A nanobody against the sulfurtransferase subunit TusB

The target, TusB from Gammaproteobacteria: MGALHIVSRGGFAPSSLATCLRFLHPGDVLLLVDAAVEAAVHGSPGARQLAALPAGVTVRVLVSSLLEAGSAGRRLIKGAEFVDFDGFVDLADACTTSVSWG

The starting binder, a nanobody: QVQLAESGGGLVQPGGSLRLSCSASGGHVYPEEEGWYRQAPGKQRELVASIDALGDGTTNYADSVKGRFTISRDNVEKRVYLEMNNLKPEDTAVYYCNAETNTNEYWGQGTQVTVSS

The site centres on a TusB strand carrying Glu81, Phe82 and Val83, with a loop leading into it and helices alongside. The binder's CDR1 lies against this strand, CDR2 touches target Phe82, and CDR3 gathers around target Glu81. Binder Lys78, in the framework, forms salt bridges with target Asp84 and Asp86.

Numbering is sequential along each chain rather than by an antibody scheme, and all changes are in the binder. Every structure and effect on binding described here is computed, not measured.

Mutant 1 has methionine in place of His28, histidine in place of Val29 and phenylalanine in place of Glu32. On the target, the old histidine touches Asp90 and Leu91, the valine Arg60 and Glu81, and the glutamate Phe82. The mutant is predicted to preserve affinity. Met28 finds no steady partner, but His29 hydrogen-bonds to target Arg60 and Phe32 meets target Arg75 and Phe82. Gains and losses may cancel, and the starting design remains the running best.

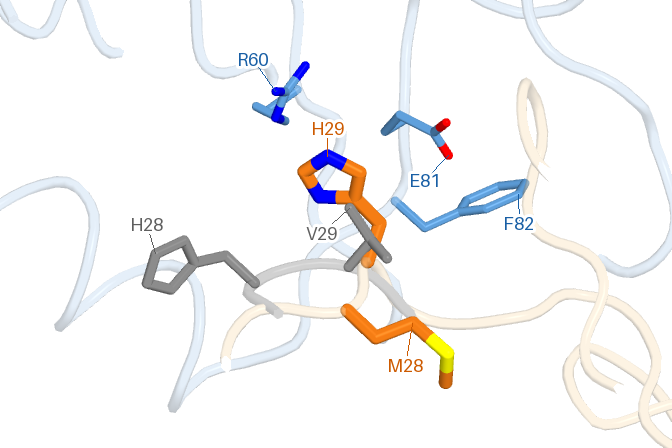
Met28 and His29 near target Arg60, Glu81 and Phe82, with the old binder laid onto the new pose (old side chains gray, new ones orange, target residues blue). Only one of the repeated predictions is pictured each time, with dashes for its possible hydrogen bonds; the text follows the consensus of the predictions, so the two can differ.

Mutant 2 has isoleucine in place of Leu54, leucine in place of Gly55 and aspartate in place of Thr103. Leu54 touches target Phe82, Gly55 has no steady contact, and Thr103 meets target Gly79 and Glu81. Predicted binding after these changes: improved. Ile54 adds target Val63, Leu55 reaches target Ala72 and Gly73, and Asp103 lies against target Lys78 while hydrogen-bonding to the Gly79 backbone. Wider nonpolar contact and the nearby lysine may outweigh repulsion from target Glu81. All three changes are carried forward.

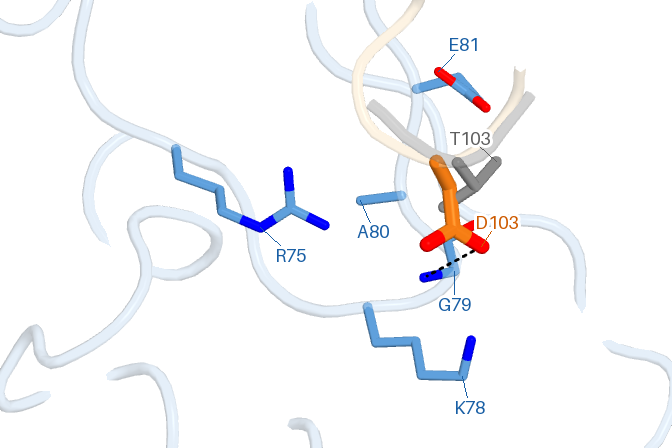
Aspartate in place of Thr103, beside target Lys78, Gly79 and Glu81.

Mutant 3 has proline in place of Ile54 and leucine in place of Asn102. Ile54 touches target Val63 and Phe82, while Asn102 hydrogen-bonds to the target backbone at Leu76, Ile77 and Ala80. One would expect this mutant to bind far more weakly than the running best. No reliable bound arrangement emerges. Leucine cannot make the amide's hydrogen bonds and proline may distort CDR2, so either could be responsible.

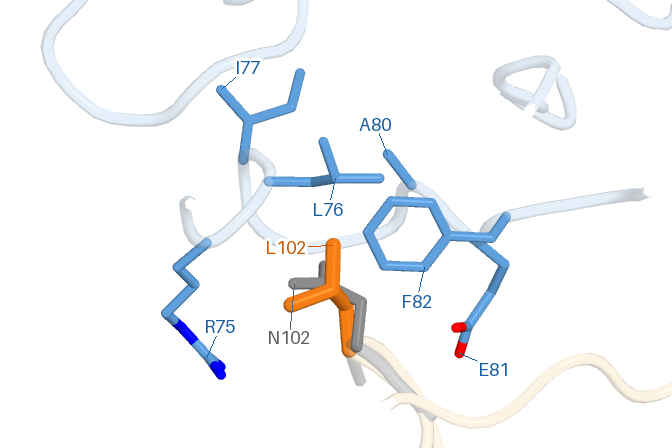
Leucine in place of Asn102, laid onto the earlier pose near target Leu76, Ile77 and Ala80.

Mutant 4 has only arginine in place of Asn102, the residue bonded to the target loop's backbone. Binding is predicted to be poorer. Arg102 keeps those bonds and adds target Phe82, but Leu55 loses target Gly73 and Asp103 loses target Lys78. The longer side chain may fit only by displacing other parts of the binder.

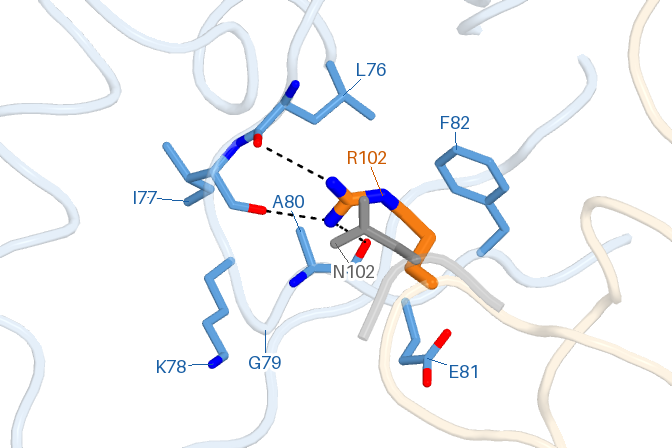
Arginine in place of Asn102, along target Leu76 to Phe82.

Mutant 5 has glycine in place of Val29, leucine in place of Ile54 and serine in place of Leu55. On the target, the valine touches Arg60 and Glu81, the isoleucine Val63 and Phe82, and the old leucine Ala72 and Gly73. Binding is expected to decrease relative to the running best. Gly29 only grazes target Phe82, Leu54 loses target Val63, and Ser55 has no steady partner. Thinner packing is the likely cause.

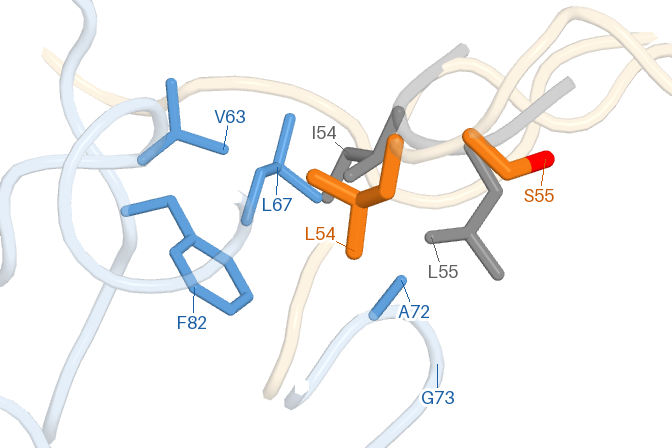
Leucine in place of Ile54 and serine in place of Leu55, near target Val63, Ala72, Gly73 and Phe82.

Mutant 6 has phenylalanine in place of Tyr30 and glycine in place of Ile54. Both old residues touch target Val63 and Phe82, and Tyr30 also meets target Val83 and Asp84. Together the changes are a predicted setback for binding. Phe30 keeps the tyrosine's contacts, whereas Gly54 merely brushes target Leu67. This points to the missing isoleucine, although neither change is tested alone.

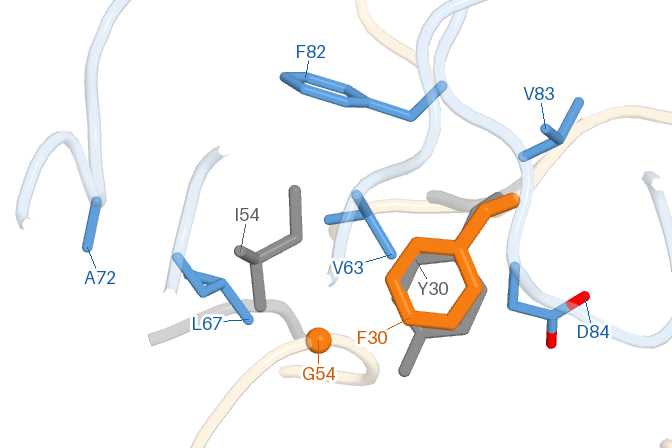
Phenylalanine in place of Tyr30 and glycine in place of Ile54, near target Val63, Leu67 and Phe82.

Mutant 7 has leucine in place of Tyr30, which rests on target Val63 and Phe82 to Asp84 and pairs backbone to backbone with Phe82. The change is predicted to enhance affinity. Leu30 keeps all these contacts. In CDR3, Thr101 and Asp103 gain packing, while the backbones of Asn102 and Asp103 release target Glu81. The contacts do not clearly explain the gain, though a smaller aliphatic group may sit more easily here. Leu30 joins the running best.

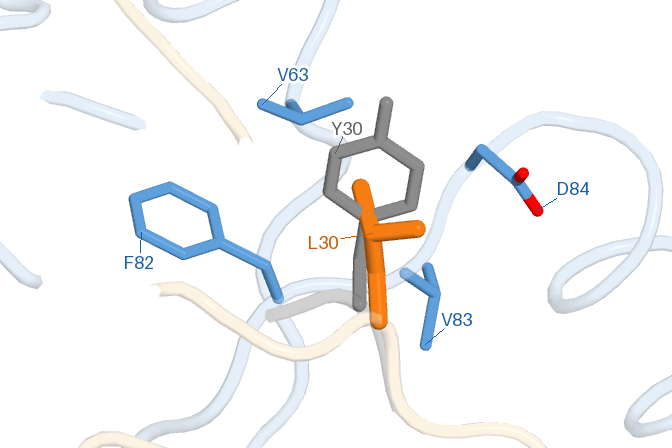
Leucine in place of Tyr30, with target Val63, Phe82, Val83 and Asp84.

Mutant 8 has threonine in place of Leu30 and aspartate in place of Thr101. Leu30 covers the patch around target Val63 and Phe82, and Thr101 hydrogen-bonds to target Glu81. Predicted binding after these changes: greatly reduced. The binder cannot be placed with confidence. Threonine may cover the nonpolar patch poorly, and aspartate may repel the glutamate.

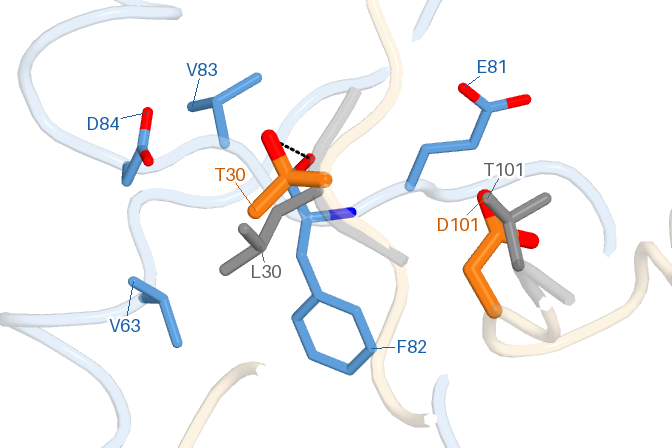
Threonine in place of Leu30 and aspartate in place of Thr101, with target Val63, Glu81 and Phe82.

Mutant 9 has leucine in place of Gly27, valine in place of Leu55 and arginine in place of Asn102. Gly27 grazes target Asp90, Leu55 touches target Ala72, and Asn102 bonds to the target backbone at Ile77 and Ala80. One would expect much weaker binding. Leu27 finds no steady partner, Val55 keeps target Ala72, and Arg102 loses the bond to target Ala80. Contacts with target Val63 and Leu91 also thin. Arginine probably contributes, given mutant 4, but may not explain the whole loss.

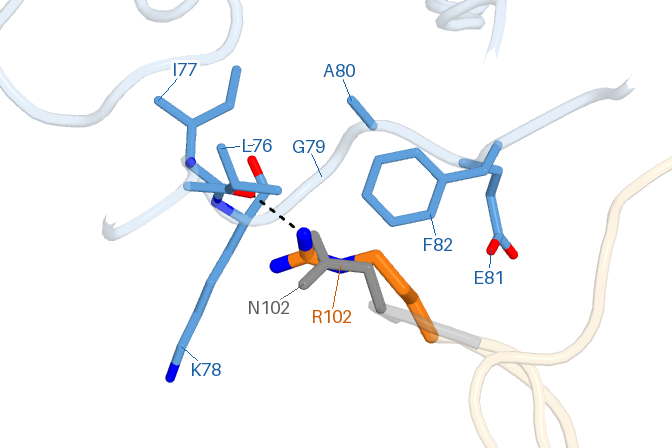
Arginine in place of Asn102, near target Ile77, Ala80 and Glu81.

Mutant 10 has aspartate in place of Asn102, which touches target Leu76 and bonds to the target backbone at Ile77 and Ala80. Binding is predicted to be far poorer, and no dependable complex emerges. Aspartate has nearly the same shape as asparagine, so the cause is probably chemical: it cannot donate hydrogen bonds to backbone carbonyls, and it brings negative charge near target Glu81.

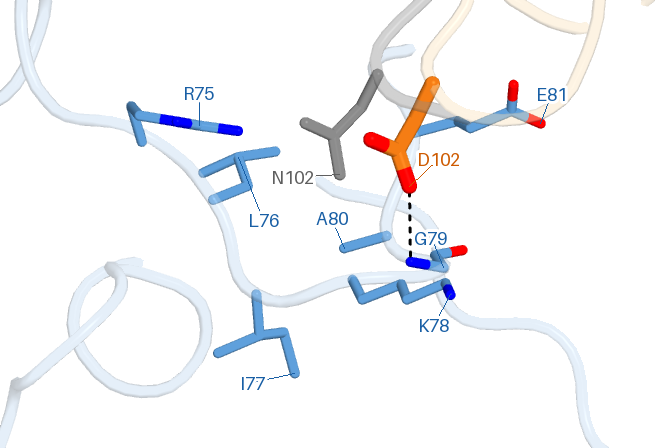
Aspartate in place of Asn102, with target Leu76, Ile77, Ala80 and Glu81.

Mutant 11 has tyrosine in place of Leu30 and arginine in place of Asn104. Leu30 lies on target Val63 and the strand, and Asn104 hydrogen-bonds to target Glu81. Binding is expected to fall sharply relative to the running best. Tyr30 touches the same residues, but Arg104 hardly meets the glutamate despite its opposite charge. Undoing mutant 7 presumably costs something, and the lost hydrogen bond may add to it.

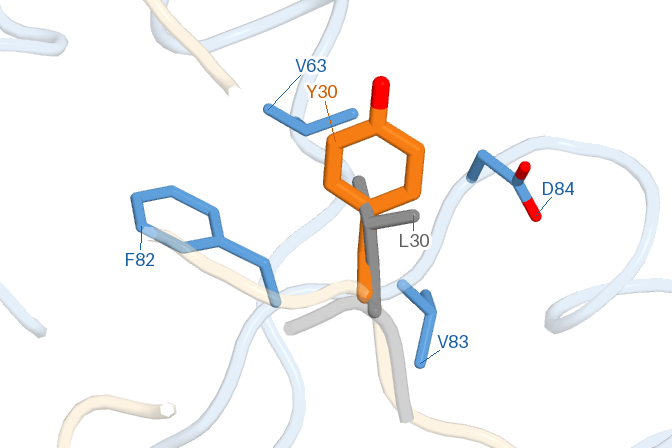
Tyrosine in place of Leu30, with target Val63 and Phe82 to Asp84.

Mutant 12 has glycine in place of Leu55 and threonine in place of Asp103. Leu55 touches target Ala72, and Asp103 meets target Lys78 and Gly79. The pair is a predicted setback for binding. Gly55 makes no steady contact. Thr103 leaves target Lys78 and hydrogen-bonds to target Glu81, while Asn104 loses its own bond there. At least one of the replaced residues therefore seems to matter.

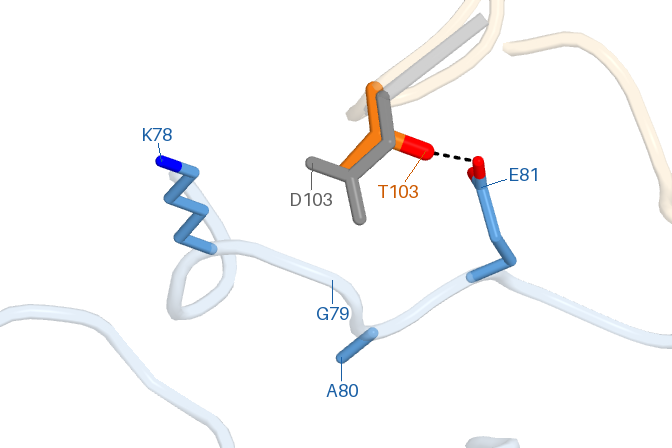
Threonine in place of Asp103, beside target Lys78 to Glu81.

Mutant 13 has asparagine in place of His28, alanine in place of Leu30 and isoleucine in place of Thr101. His28 touches target Gly87 and Leu91, Leu30 covers the target strand, and Thr101 bonds to target Glu81. The mutant is predicted to lower affinity greatly. Its position on the target is uncertain. Alanine offers less nonpolar surface and isoleucine lacks a hydroxyl, but the three effects cannot be separated.

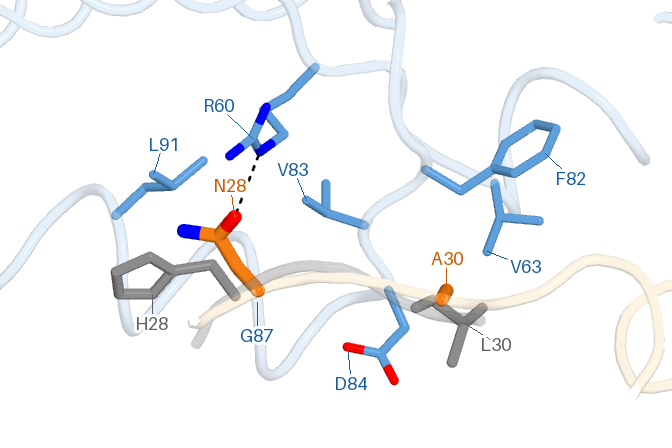
Asparagine in place of His28 and alanine in place of Leu30, with target Val63, Phe82, Gly87 and Leu91.

Mutant 14 has valine in place of Glu32 and lysine in place of Glu100. Glu32 touches target Phe82, and Glu100 has no steady target contact. Predicted binding after these changes: improved. Val32 stays on target Phe82, and Lys100 remains without a partner. Asn102 now touches that ring too, and the backbones of Asn102 and Asp103 regain their bonds to target Glu81. Valine may suit the ring better, and shedding negative charge may help near the target's acidic residues. Both changes are carried forward.

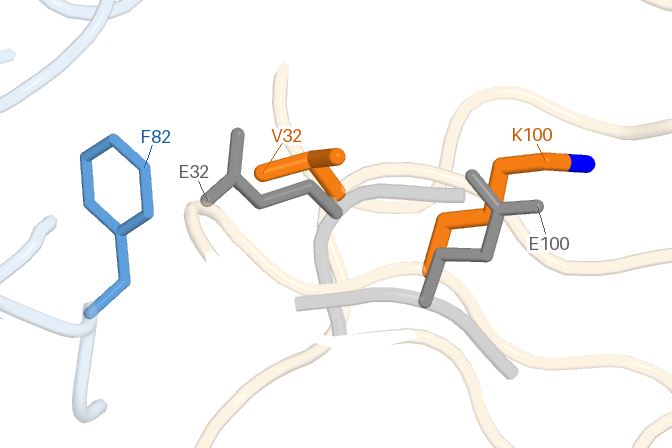
Valine in place of Glu32 and lysine in place of Glu100, with target Phe82.

Mutant 15 has glycine in place of Leu30 and serine in place of Leu55. Leu30 covers target Val63 and the strand, and Leu55 touches target Ala72 and Gly73. One would expect this mutant to bind more weakly than the running best. Gly30 retains only the backbone bond to target Phe82, and Ser55 just skims target Leu67 and Ala72. Although Ile54 gains target Leu67, this apparently does not make up for two leucines.

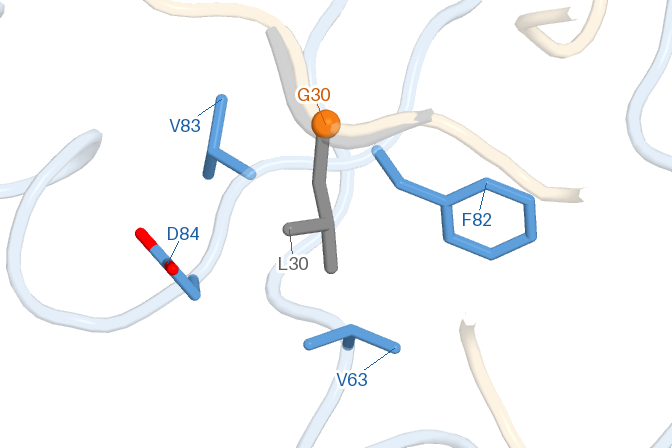
Glycine in place of Leu30, with target Val63 and Phe82 to Asp84.

Mutant 16 has lysine in place of Asp103, which lies against target Lys78 and hydrogen-bonds with target Gly79 and Glu81. Binding is predicted to be far poorer. Lys103 touches only target Glu81 and makes neither bond, while Asn102 loses target Leu76 and Phe82. Repulsion from target Lys78 may unsettle this part of CDR3.

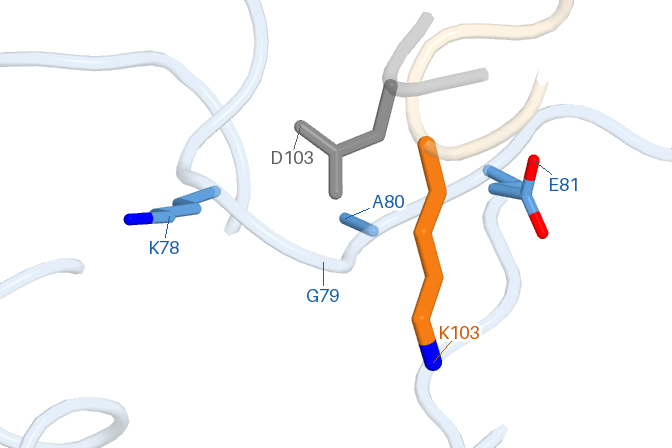
Lysine in place of Asp103, beside target Lys78, Gly79 and Glu81.

Mutant 17 has methionine in place of Leu30, which touches target Val63 and Phe82 to Asp84. Binding is expected to stay level with the running best. Met30 keeps the backbone bond and every partner except target Asp84, suggesting that another nonpolar chain of similar size serves equally well. Leu30 is retained.

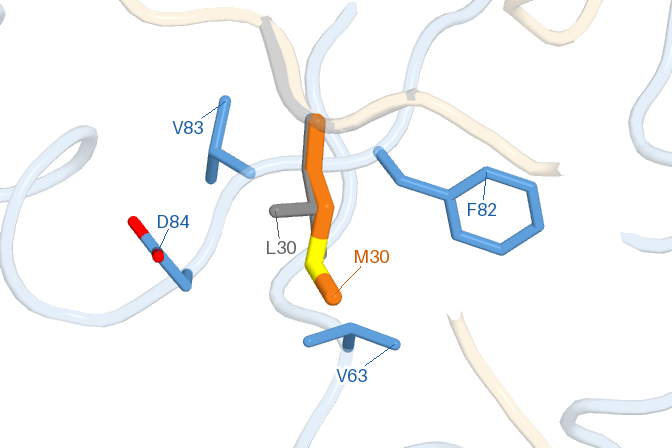
Methionine in place of Leu30, with target Val63, Phe82, Val83 and Asp84.

Mutant 18 has threonine in place of Val29, phenylalanine in place of Leu55 and glutamate in place of Asp103. Val29 touches target Arg60 and Glu81, Leu55 target Ala72 and Gly73, and Asp103 target Lys78, Gly79 and Glu81. The set is predicted to be neutral for binding. Thr29 and Glu103 keep those partners. Phe55 shifts to target Leu66, Leu67, Arg74 and Phe82, and binder Asp56 gains a salt bridge with target Arg74. One set of contacts seems to be traded for another, and the running best stands.

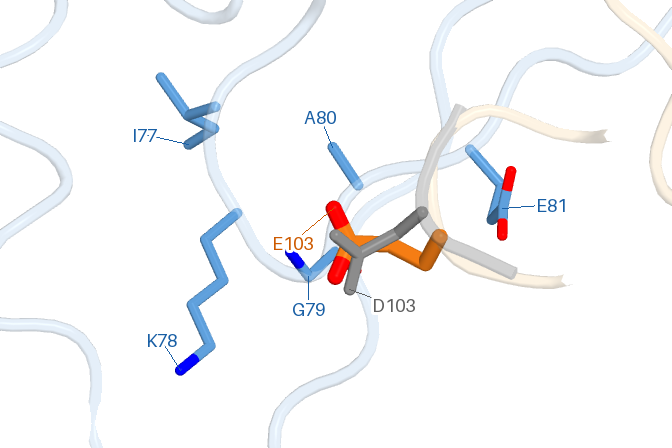
Glutamate in place of Asp103, along target Ile77 to Glu81.

The best design overall is mutant 14: QVQLAESGGGLVQPGGSLRLSCSASGGHVLPVEEGWYRQAPGKQRELVASIDAILDGTTNYADSVKGRFTISRDNVEKRVYLEMNNLKPEDTAVYYCNAKTNDNEYWGQGTQVTVSS

It differs from the start by Leu30, Val32, Ile54, Leu55, Lys100 and Asp103. Its interface is modelled with confidence, and its predicted binding is far better than that of the starting design.

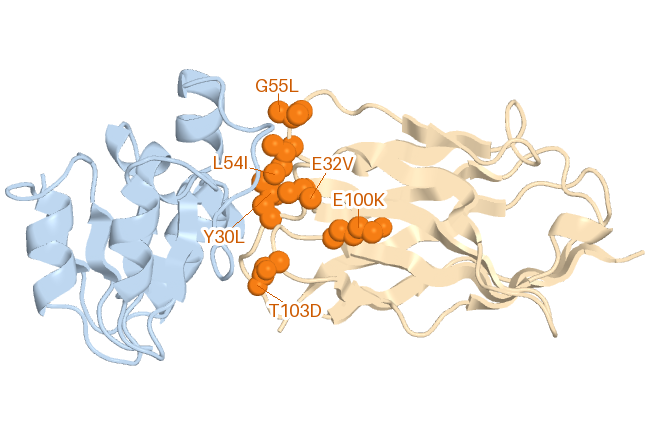
The whole final complex, with the target pale blue, the binder pale orange and the side chains that differ from the start as orange spheres.

The predictions favor a binder that covers the nonpolar patch at target Val63 and Phe82 while hydrogen-bonding to target Glu81 and the loop before it. Binder position 30 pairs with the strand's backbone and does best with leucine or methionine. Tyrosine does less well, as does every mutant with a small residue there. Valine at 32, isoleucine at 54 and a large nonpolar residue at 55 are also favored, as is lysine at 100, though each is judged only alongside other changes.

In CDR3, the predictions favor asparagine at 102 for the target's loop backbone, an acidic residue at 103 beside target Lys78, and probably the neutral hydrogen-bond donors Thr101 and Asn104 around target Glu81. They argue against aspartate or arginine at 102, lysine at 103, and cutting the nonpolar side chains at 30, 54 and 55 down to small ones.